Student: What chemical problem does this site on Acetobacter acyl-CoA synthetase pose?

Tutor: A binder has to cover greasy side chains on a loop and a strand surface, while accommodating nearby acidic groups and exposed backbone. Every structure and outcome here comes from computation, with no laboratory measurement behind it.

Student: The target sequence is: MPHLFRTLGLFCATITATPALAQDTPPATSAQMYTGSMAGGQGTLKLVQTGDETFAEVSVVGDTCAGSAEGAAARHGTTWVVTTDPEYNGQSCRITFRMGAHGVIGSEEQNCAPYHNGACAFTHAQLARTAQ

The starting minibinder, of 84 residues, is: MKLKKKLNKKQREIYKEFEEAMNEVLDKFEKMENVPFAVWFFRQNSKQLIEQLREYLNLSDEDVEEVERKYKRKYRKILIRKVP

Predicted complex (target, then binder):
């Protein structure tokens, strides 16, 4: 059977290298990691910025519990808000990180129960910026 | 995926070919040395490929958004894993 999309995908990948406008270079991309504590365990926030978009992964690992969520991140003044896709009952998990001079000084969550278990949650984050 | 439940057998084969092509490209791009460039390139072209799927399967706007979200989740995870 012919693989129409496979053939078209290869052609698009090779042909689209021709139109070189102001966007022919990839956007600047960087990551920042914050590590420390969250409710129930050790917490991590990773932000990846690429052009004007930011993505995040949030995790917590305790002795008998864990949690993980990822999604879009938006900066609002001194906060980063991480929002997952609406996977559970059409609702998004939303995590708000309050930023201080040296890292994360607090956090709150909404609708995030499906993303963690036991005593773990993405709240009460105290995370230091790491040099990675 | 809700979309697959709506498709007849012929349409599911077309969708499967699309999925295989997109996943193969993403797998290859994740292995490239410059992953941010590969993901940027995928982002520029995925809209056109999804439009071709829409035309072949006569998809609604909601169905197209579902497909777009699926692949956005995939390349977002690649960036999170691969950018140090």
């Amino acid at each position: 059977m012919p693989h129409l999309f496979r053939t078209l995908g290869l052609f698009c990948a090779t042909i689209t290298a021709t139109p070189a406008l102001a966007q022919d270079t990839p956007p600047a991309t960087s990551a920042q990691m914050y590590t420390g504590s969250m409710a129930g365990g050790q917490g991590t926030l990773k932000l990846v910025q690429t052009g004007d978009e930011t993505f995040a992964e949030v995790s917590v690992v305790g002795d008998t519990c864990a949690g993980s969520a990822e999604g879009a991140a938006a900066r609002h003044g001194t906060t980063w808000v991480v929002t997952t896709d609406p996977e559970y009952n059409g609702q998004s998990c939303r995590i708000t990180f309050r930023m201080g001079a040296h890292g994360v000084i607090g956090s709150e969550e909404q609708n995030c129960a499906p993303y963690h278990n036991g005593a773990c949650a993405f709240t009460h984050a105290q995370l230091a910026r790491t040099a990675q | 995926m809700k979309l697959k439940k709506k498709l007849n057998k012929k349409q599911r084969e077309i969708y499967k070919e699309f999925e295989e092509a997109m996943n193969e490209v993403l797998d290859k791009f994740e292995k490239m040395e410059n992953v941010p460039f590969a993901v940027w390139f995928f982002r520029q072209n995925s809209k056109q490929l999804i439009e071709q799927l829409r035309e072949y399967l006569n998809l609604s706007d909601e169905d197209v958004e579902e497909v777009e979200r699926k692949y956005k989740r995939k390349y977002r995870k690649i960036l999170i894993r691969k950018v140090p």

What does the binder variant Q52→M/R76→H do?

Tutor: Predicted binding is essentially unchanged, so the start remains the baseline. M52 settles against target F5, which glutamine only grazed. In the fourth helix, H76 keeps contact with target F55 but loses arginine's salt bridges to E70 and D85. Gains and losses may cancel, though the pose also shifts.

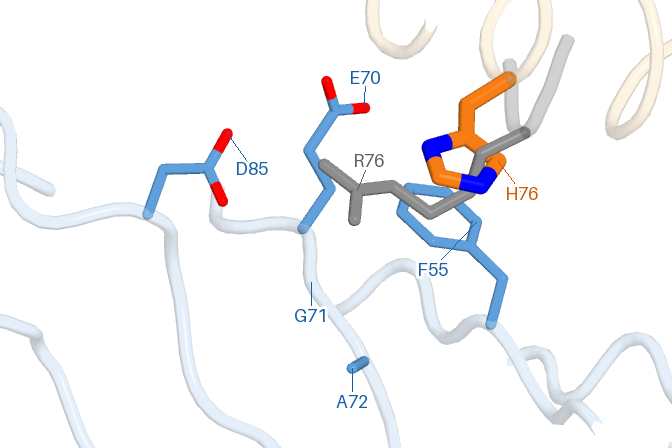
R76→H near target F55, E70 and D85, with the old side chain gray, the new one orange and target residues blue. In every panel, a dashed line is a polar contact in that particular model; some don't hold up in repeat predictions, and the text doesn't count them.

Student: And R73→K/I80→F?

Tutor: It ranks better and becomes the baseline. Both mutations lie in the fourth helix. K73 trades a salt bridge with target D85 for one with E87. F80 keeps the backbone hydrogen bond to target K46 and extends its packing from E57 alone to V48, F55 and A56 too. A broad ring plausibly suits these strands, but with two mutations and a shifted pose, neither can claim the credit.

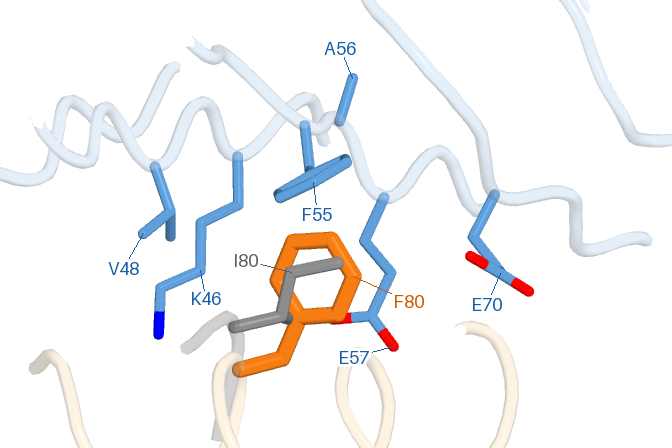
I80→F beside target K46, V48, F55, A56 and E57.

Student: What about F18→D/N45→Y?

Tutor: Predicted affinity stays about level, and the baseline stands. In the second helix, D18 gives up packing on target F5. In the third, N45 touched target T7 and L8 and hydrogen-bonded to the L8 backbone, whereas Y45 lies against I15 in a shifted pose. That new contact may offset the losses.

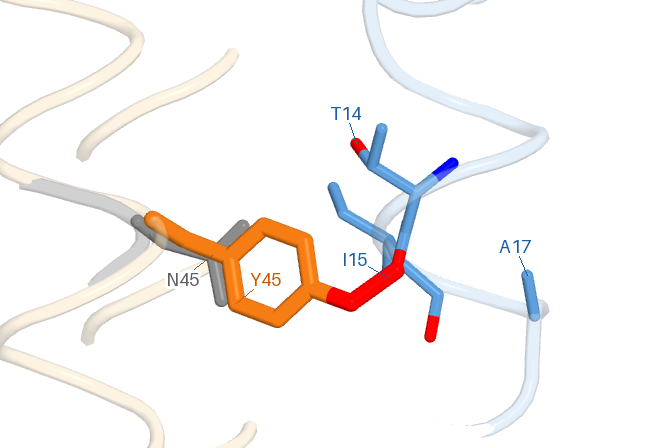
N45→Y near target T14, I15 and A17, with the old binder overlaid on the new pose.

Student: How does Y75→N fare?

Tutor: It ranks far worse. The tyrosine, in the fourth helix, rests on target F55; with asparagine, no reliable binding arrangement emerges. A small polar amide is probably a poor substitute for a ring against that hydrophobic side chain.

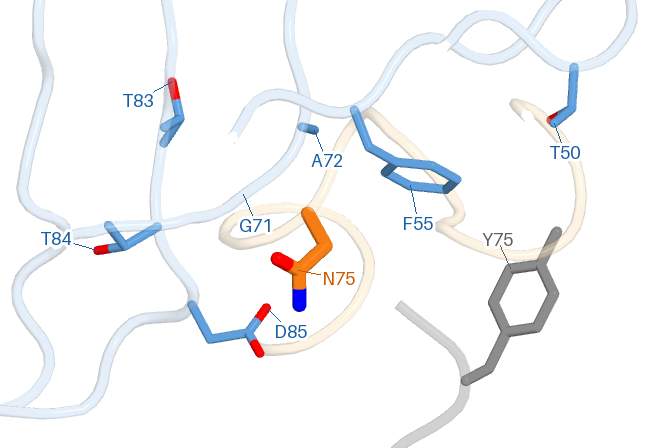
Y75→N overlaid on the baseline pose near target T50 and F55.

Student: What happens with F37→Y?

Tutor: Predicted binding is improved, and the mutation is carried forward. The phenylalanine, in the third helix, only brushed target P26, while tyrosine packs against L10. The added hydroxyl may favor a ring position beside that loop, where backbone groups offer polar partners.

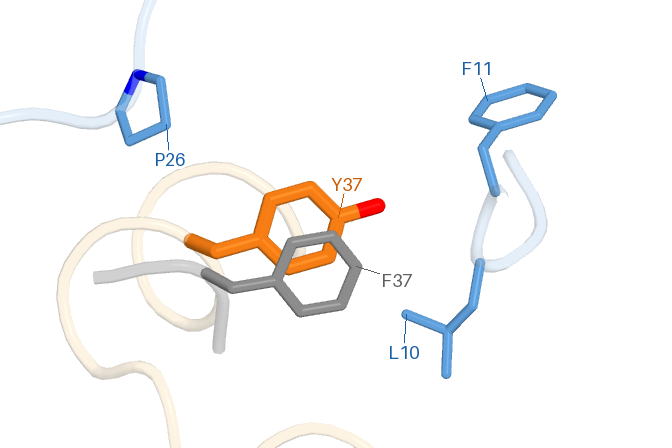
F37→Y among target L10, F11 and P26.

Student: And L79→V?

Tutor: It is predicted to weaken binding greatly. Leucine reaches from the fourth helix to target V48, T50 and F55, but valine reaches only V48. Binder Y37 also loses target L10, and binder R76 its salt bridge to E70. Valine seems too short to fill the space.

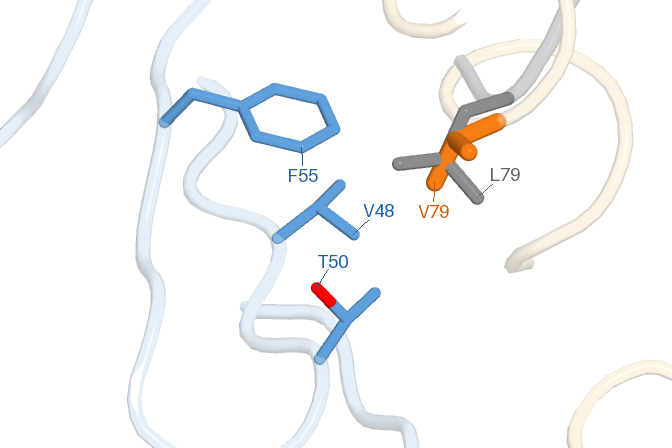
L79→V facing target V48, T50 and F55.

Student: What does F41→L/K73→P give?

Tutor: A far worse ranking, with no dependable pose. In the baseline, F41 in the third helix packs on target L10, and K73 pairs with target E87. Proline removes that charge and could disrupt its helix, but the two mutations' effects cannot be separated.

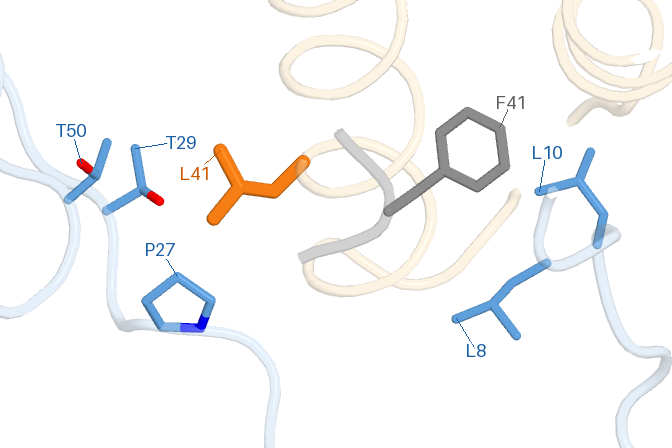
F41→L overlaid on the baseline pose near target L8 and L10.

Student: How about R69→Y?

Tutor: Predicted affinity is much lower. Both side chains pack on target D85 from the fourth helix, so the local contact explains little. Elsewhere, binder F80 gains packing on target K46, but the Y37 contact with target L10 and the R76 bridge to target E70 disappear. Removing positive charge beside an acidic loop may contribute.

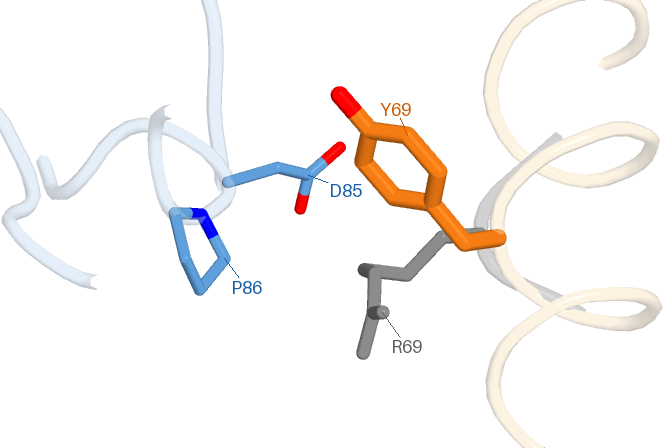
R69→Y next to target D85 and P86.

Student: And K73→N?

Tutor: This ranks far worse, and its placement on the target is uncertain. Asparagine is short and neutral, so it cannot reproduce lysine's salt bridge to target E87. Since arginine also formed a bridge from here, the position appears to favor a long, positive side chain.

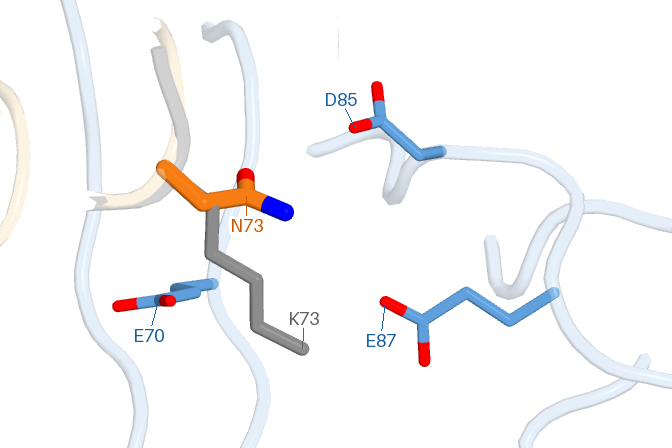
K73→N with target E70, D85 and E87.

Student: What comes of Y37→M/R43→Y?

Tutor: Predicted binding is sharply reduced, and no trustworthy pose remains. Besides replacing the ring that meets target L10, this removes a busy arginine from the third helix. R43 packs on target P27, hydrogen-bonds to the side chain and backbone of T50, and forms a salt bridge with E53. Either loss could matter.

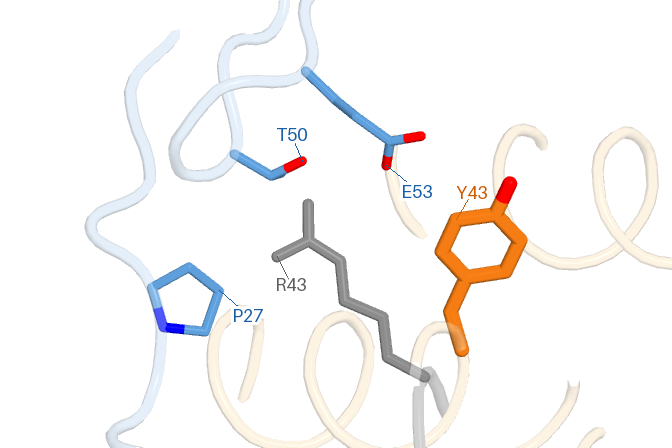
R43→Y overlaid on the baseline pose beside target P27, T50 and E53.

Student: What about R43→Y/Q48→S?

Tutor: It too ranks far worse, without a convincing pose. Binder Q48, in the third helix, hydrogen-bonds to the backbone of target R6, which serine may be too short to reach. The shared mutation casts suspicion on tyrosine at 43, though neither variant isolates it.

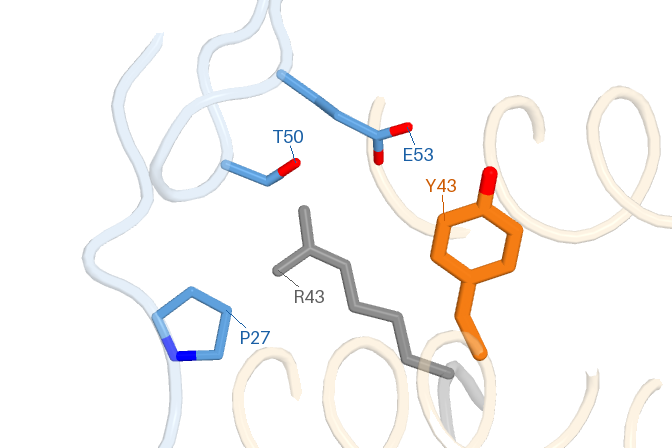
R43→Y from this variant, overlaid on the baseline pose near target P27, T50 and E53.

Student: And F80→M?

Tutor: Predicted affinity is far lower. Methionine keeps the backbone bond to target K46, touches V48, F55, A56 and E57 as before, and adds packing on K46. Binder Y37 moves from target L10 to P26. These contacts don't explain so large a drop; perhaps a rigid ring seats the helix better than a flexible chain.

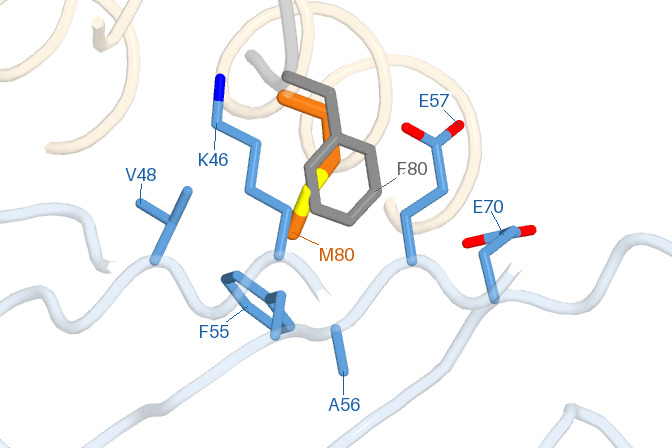
F80→M against target K46, V48, F55, A56 and E57.

Student: How does V35→S/R43→E do?

Tutor: It ranks far below the baseline. In the third helix, S35 loses valine's packing on target T29. E43 gives up arginine's contacts and puts negative charge near target E53, so repulsion is a likely contributor. Binder Y37 and V39 also lose target L10 and P27, respectively.

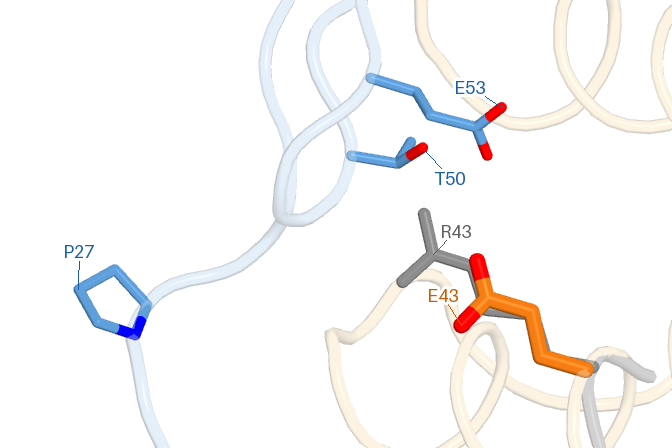
R43→E near target P27, T50 and E53.

Student: And V39→A?

Tutor: The mutation is predicted to weaken binding substantially. Valine, in the third helix, packs against target P27 and T50, whereas alanine scarcely reaches P27. Binder R43 loses its bond to the T50 backbone, and Y37 leaves target L10. Valine's bulk may therefore help position its neighbors.

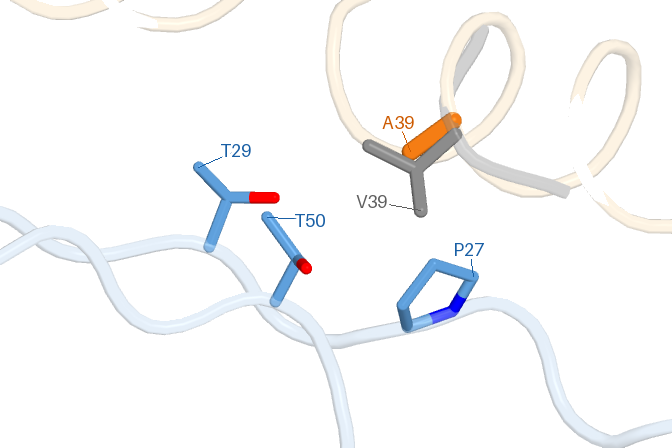
V39→A beside target P27, T29 and T50.

Student: What does A21→H/F41→Y do?

Tutor: Predicted affinity is higher, making this the new baseline. In the second helix, H21 packs on target F5, which alanine hardly reached. Y41 keeps phenylalanine's contact with target L10, while binder Y37 stops packing there and instead hydrogen-bonds to the L10 backbone. Either mutation could be responsible.

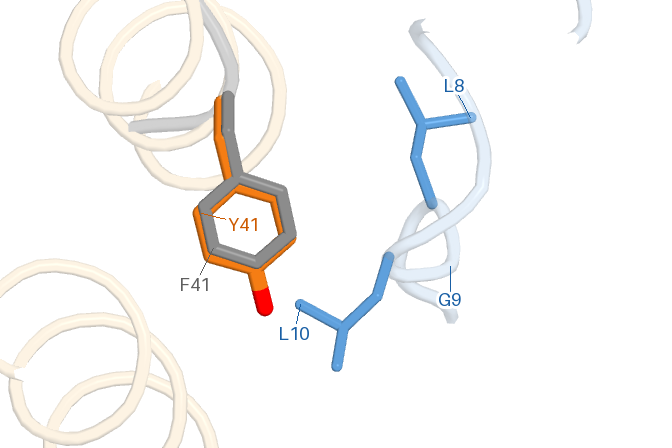
F41→Y alongside target L8, G9 and L10.

Student: And Y37→D/R69→V?

Tutor: Predicted binding is reduced. D37 loses the hydrogen bond to target L10 and merely skims P26. V69 still touches target D85 but misses P86, which arginine reached. Both replacements are shorter and make the binder more negative, so reach or charge could be involved.

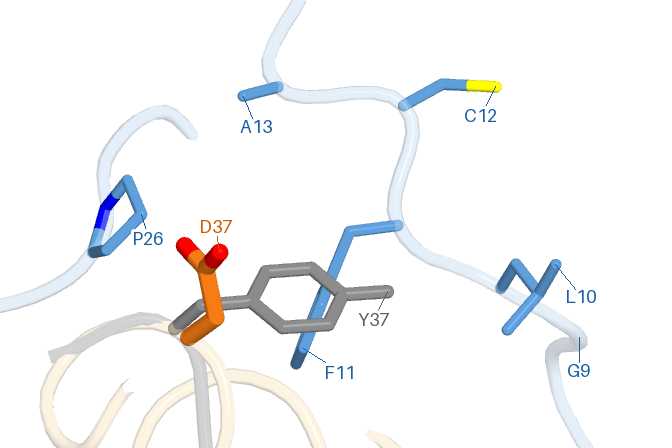
Y37→D near target L10, F11 and P26.

Student: What about H21→A/P84→R?

Tutor: It ranks about the same, so the baseline stays. A21 loses most contact with target F5, and binder V83 loses target T29. At the binder's tail, arginine, like proline, only grazes target A31 and K46. This hints that Y41 mattered more than H21 in the earlier gain, although R84 could mask a loss.

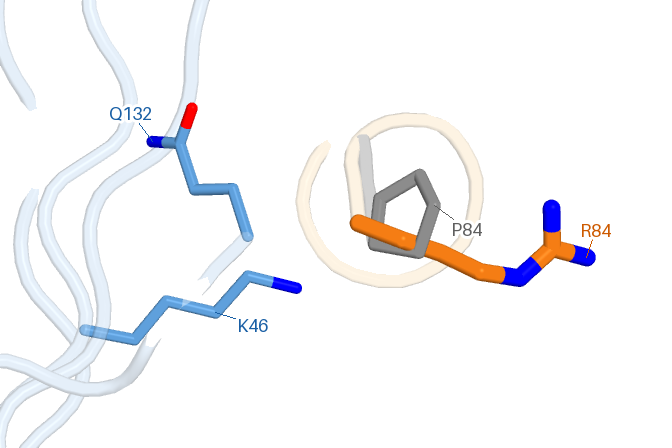
P84→R with target K46 and Q132.

Student: And E17→D?

Tutor: Predicted binding is practically unchanged, and the mutation is not kept. From the second helix, glutamate packs on target P2 and F5 and hydrogen-bonds to the H3 and L4 backbone. Aspartate retains only F5, suggesting that those other contacts add little.

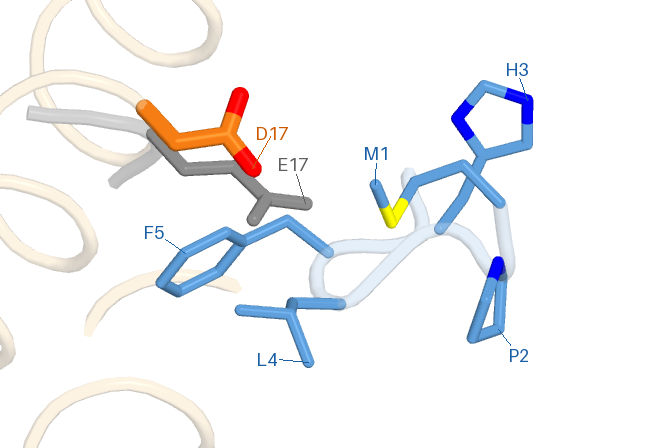
E17→D beside target P2, H3, L4 and F5.

Student: Which design is best overall?

Tutor: The one carrying A21→H/F37→Y/F41→Y/R73→K/I80→F. It ranks far better than the start, and its predicted interface is confident.

Its sequence is: MKLKKKLNKKQREIYKEFEEHMNEVLDKFEKMENVPYAVWYFRQNSKQLIEQLREYLNLSDEDVEEVERKYKKKYRKILFRKVP

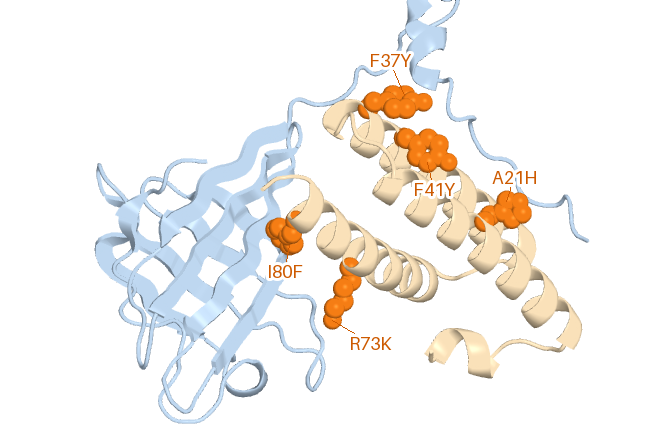
The final complex, with the target pale blue, the binder pale orange and side chains that differ from the start as orange spheres.

Student: So what does this target want from a binder?

Tutor: The predictions favor substantial hydrophobic side chains over the target's strands: binder Y75, L79 and F80 around target F55, and binder V39 against target P27 and T50. They favor long, positive side chains facing the acidic groups, most clearly binder K73 near target E87 and R69 near D85, and probably R43 near E53. Beside target L10, they favor tyrosine at binder position 37 and a ring, perhaps best a tyrosine, at 41.

Binder positions 17, 18 and 21, around target F5, appear more forgiving, as does the tail, though most of that evidence comes from paired mutations. The changes to avoid are shrinking 39, 75 or 79, replacing the ring at 80 with a flexible chain, removing positive charge at 69 or 73, and probably placing an acid opposite target E53.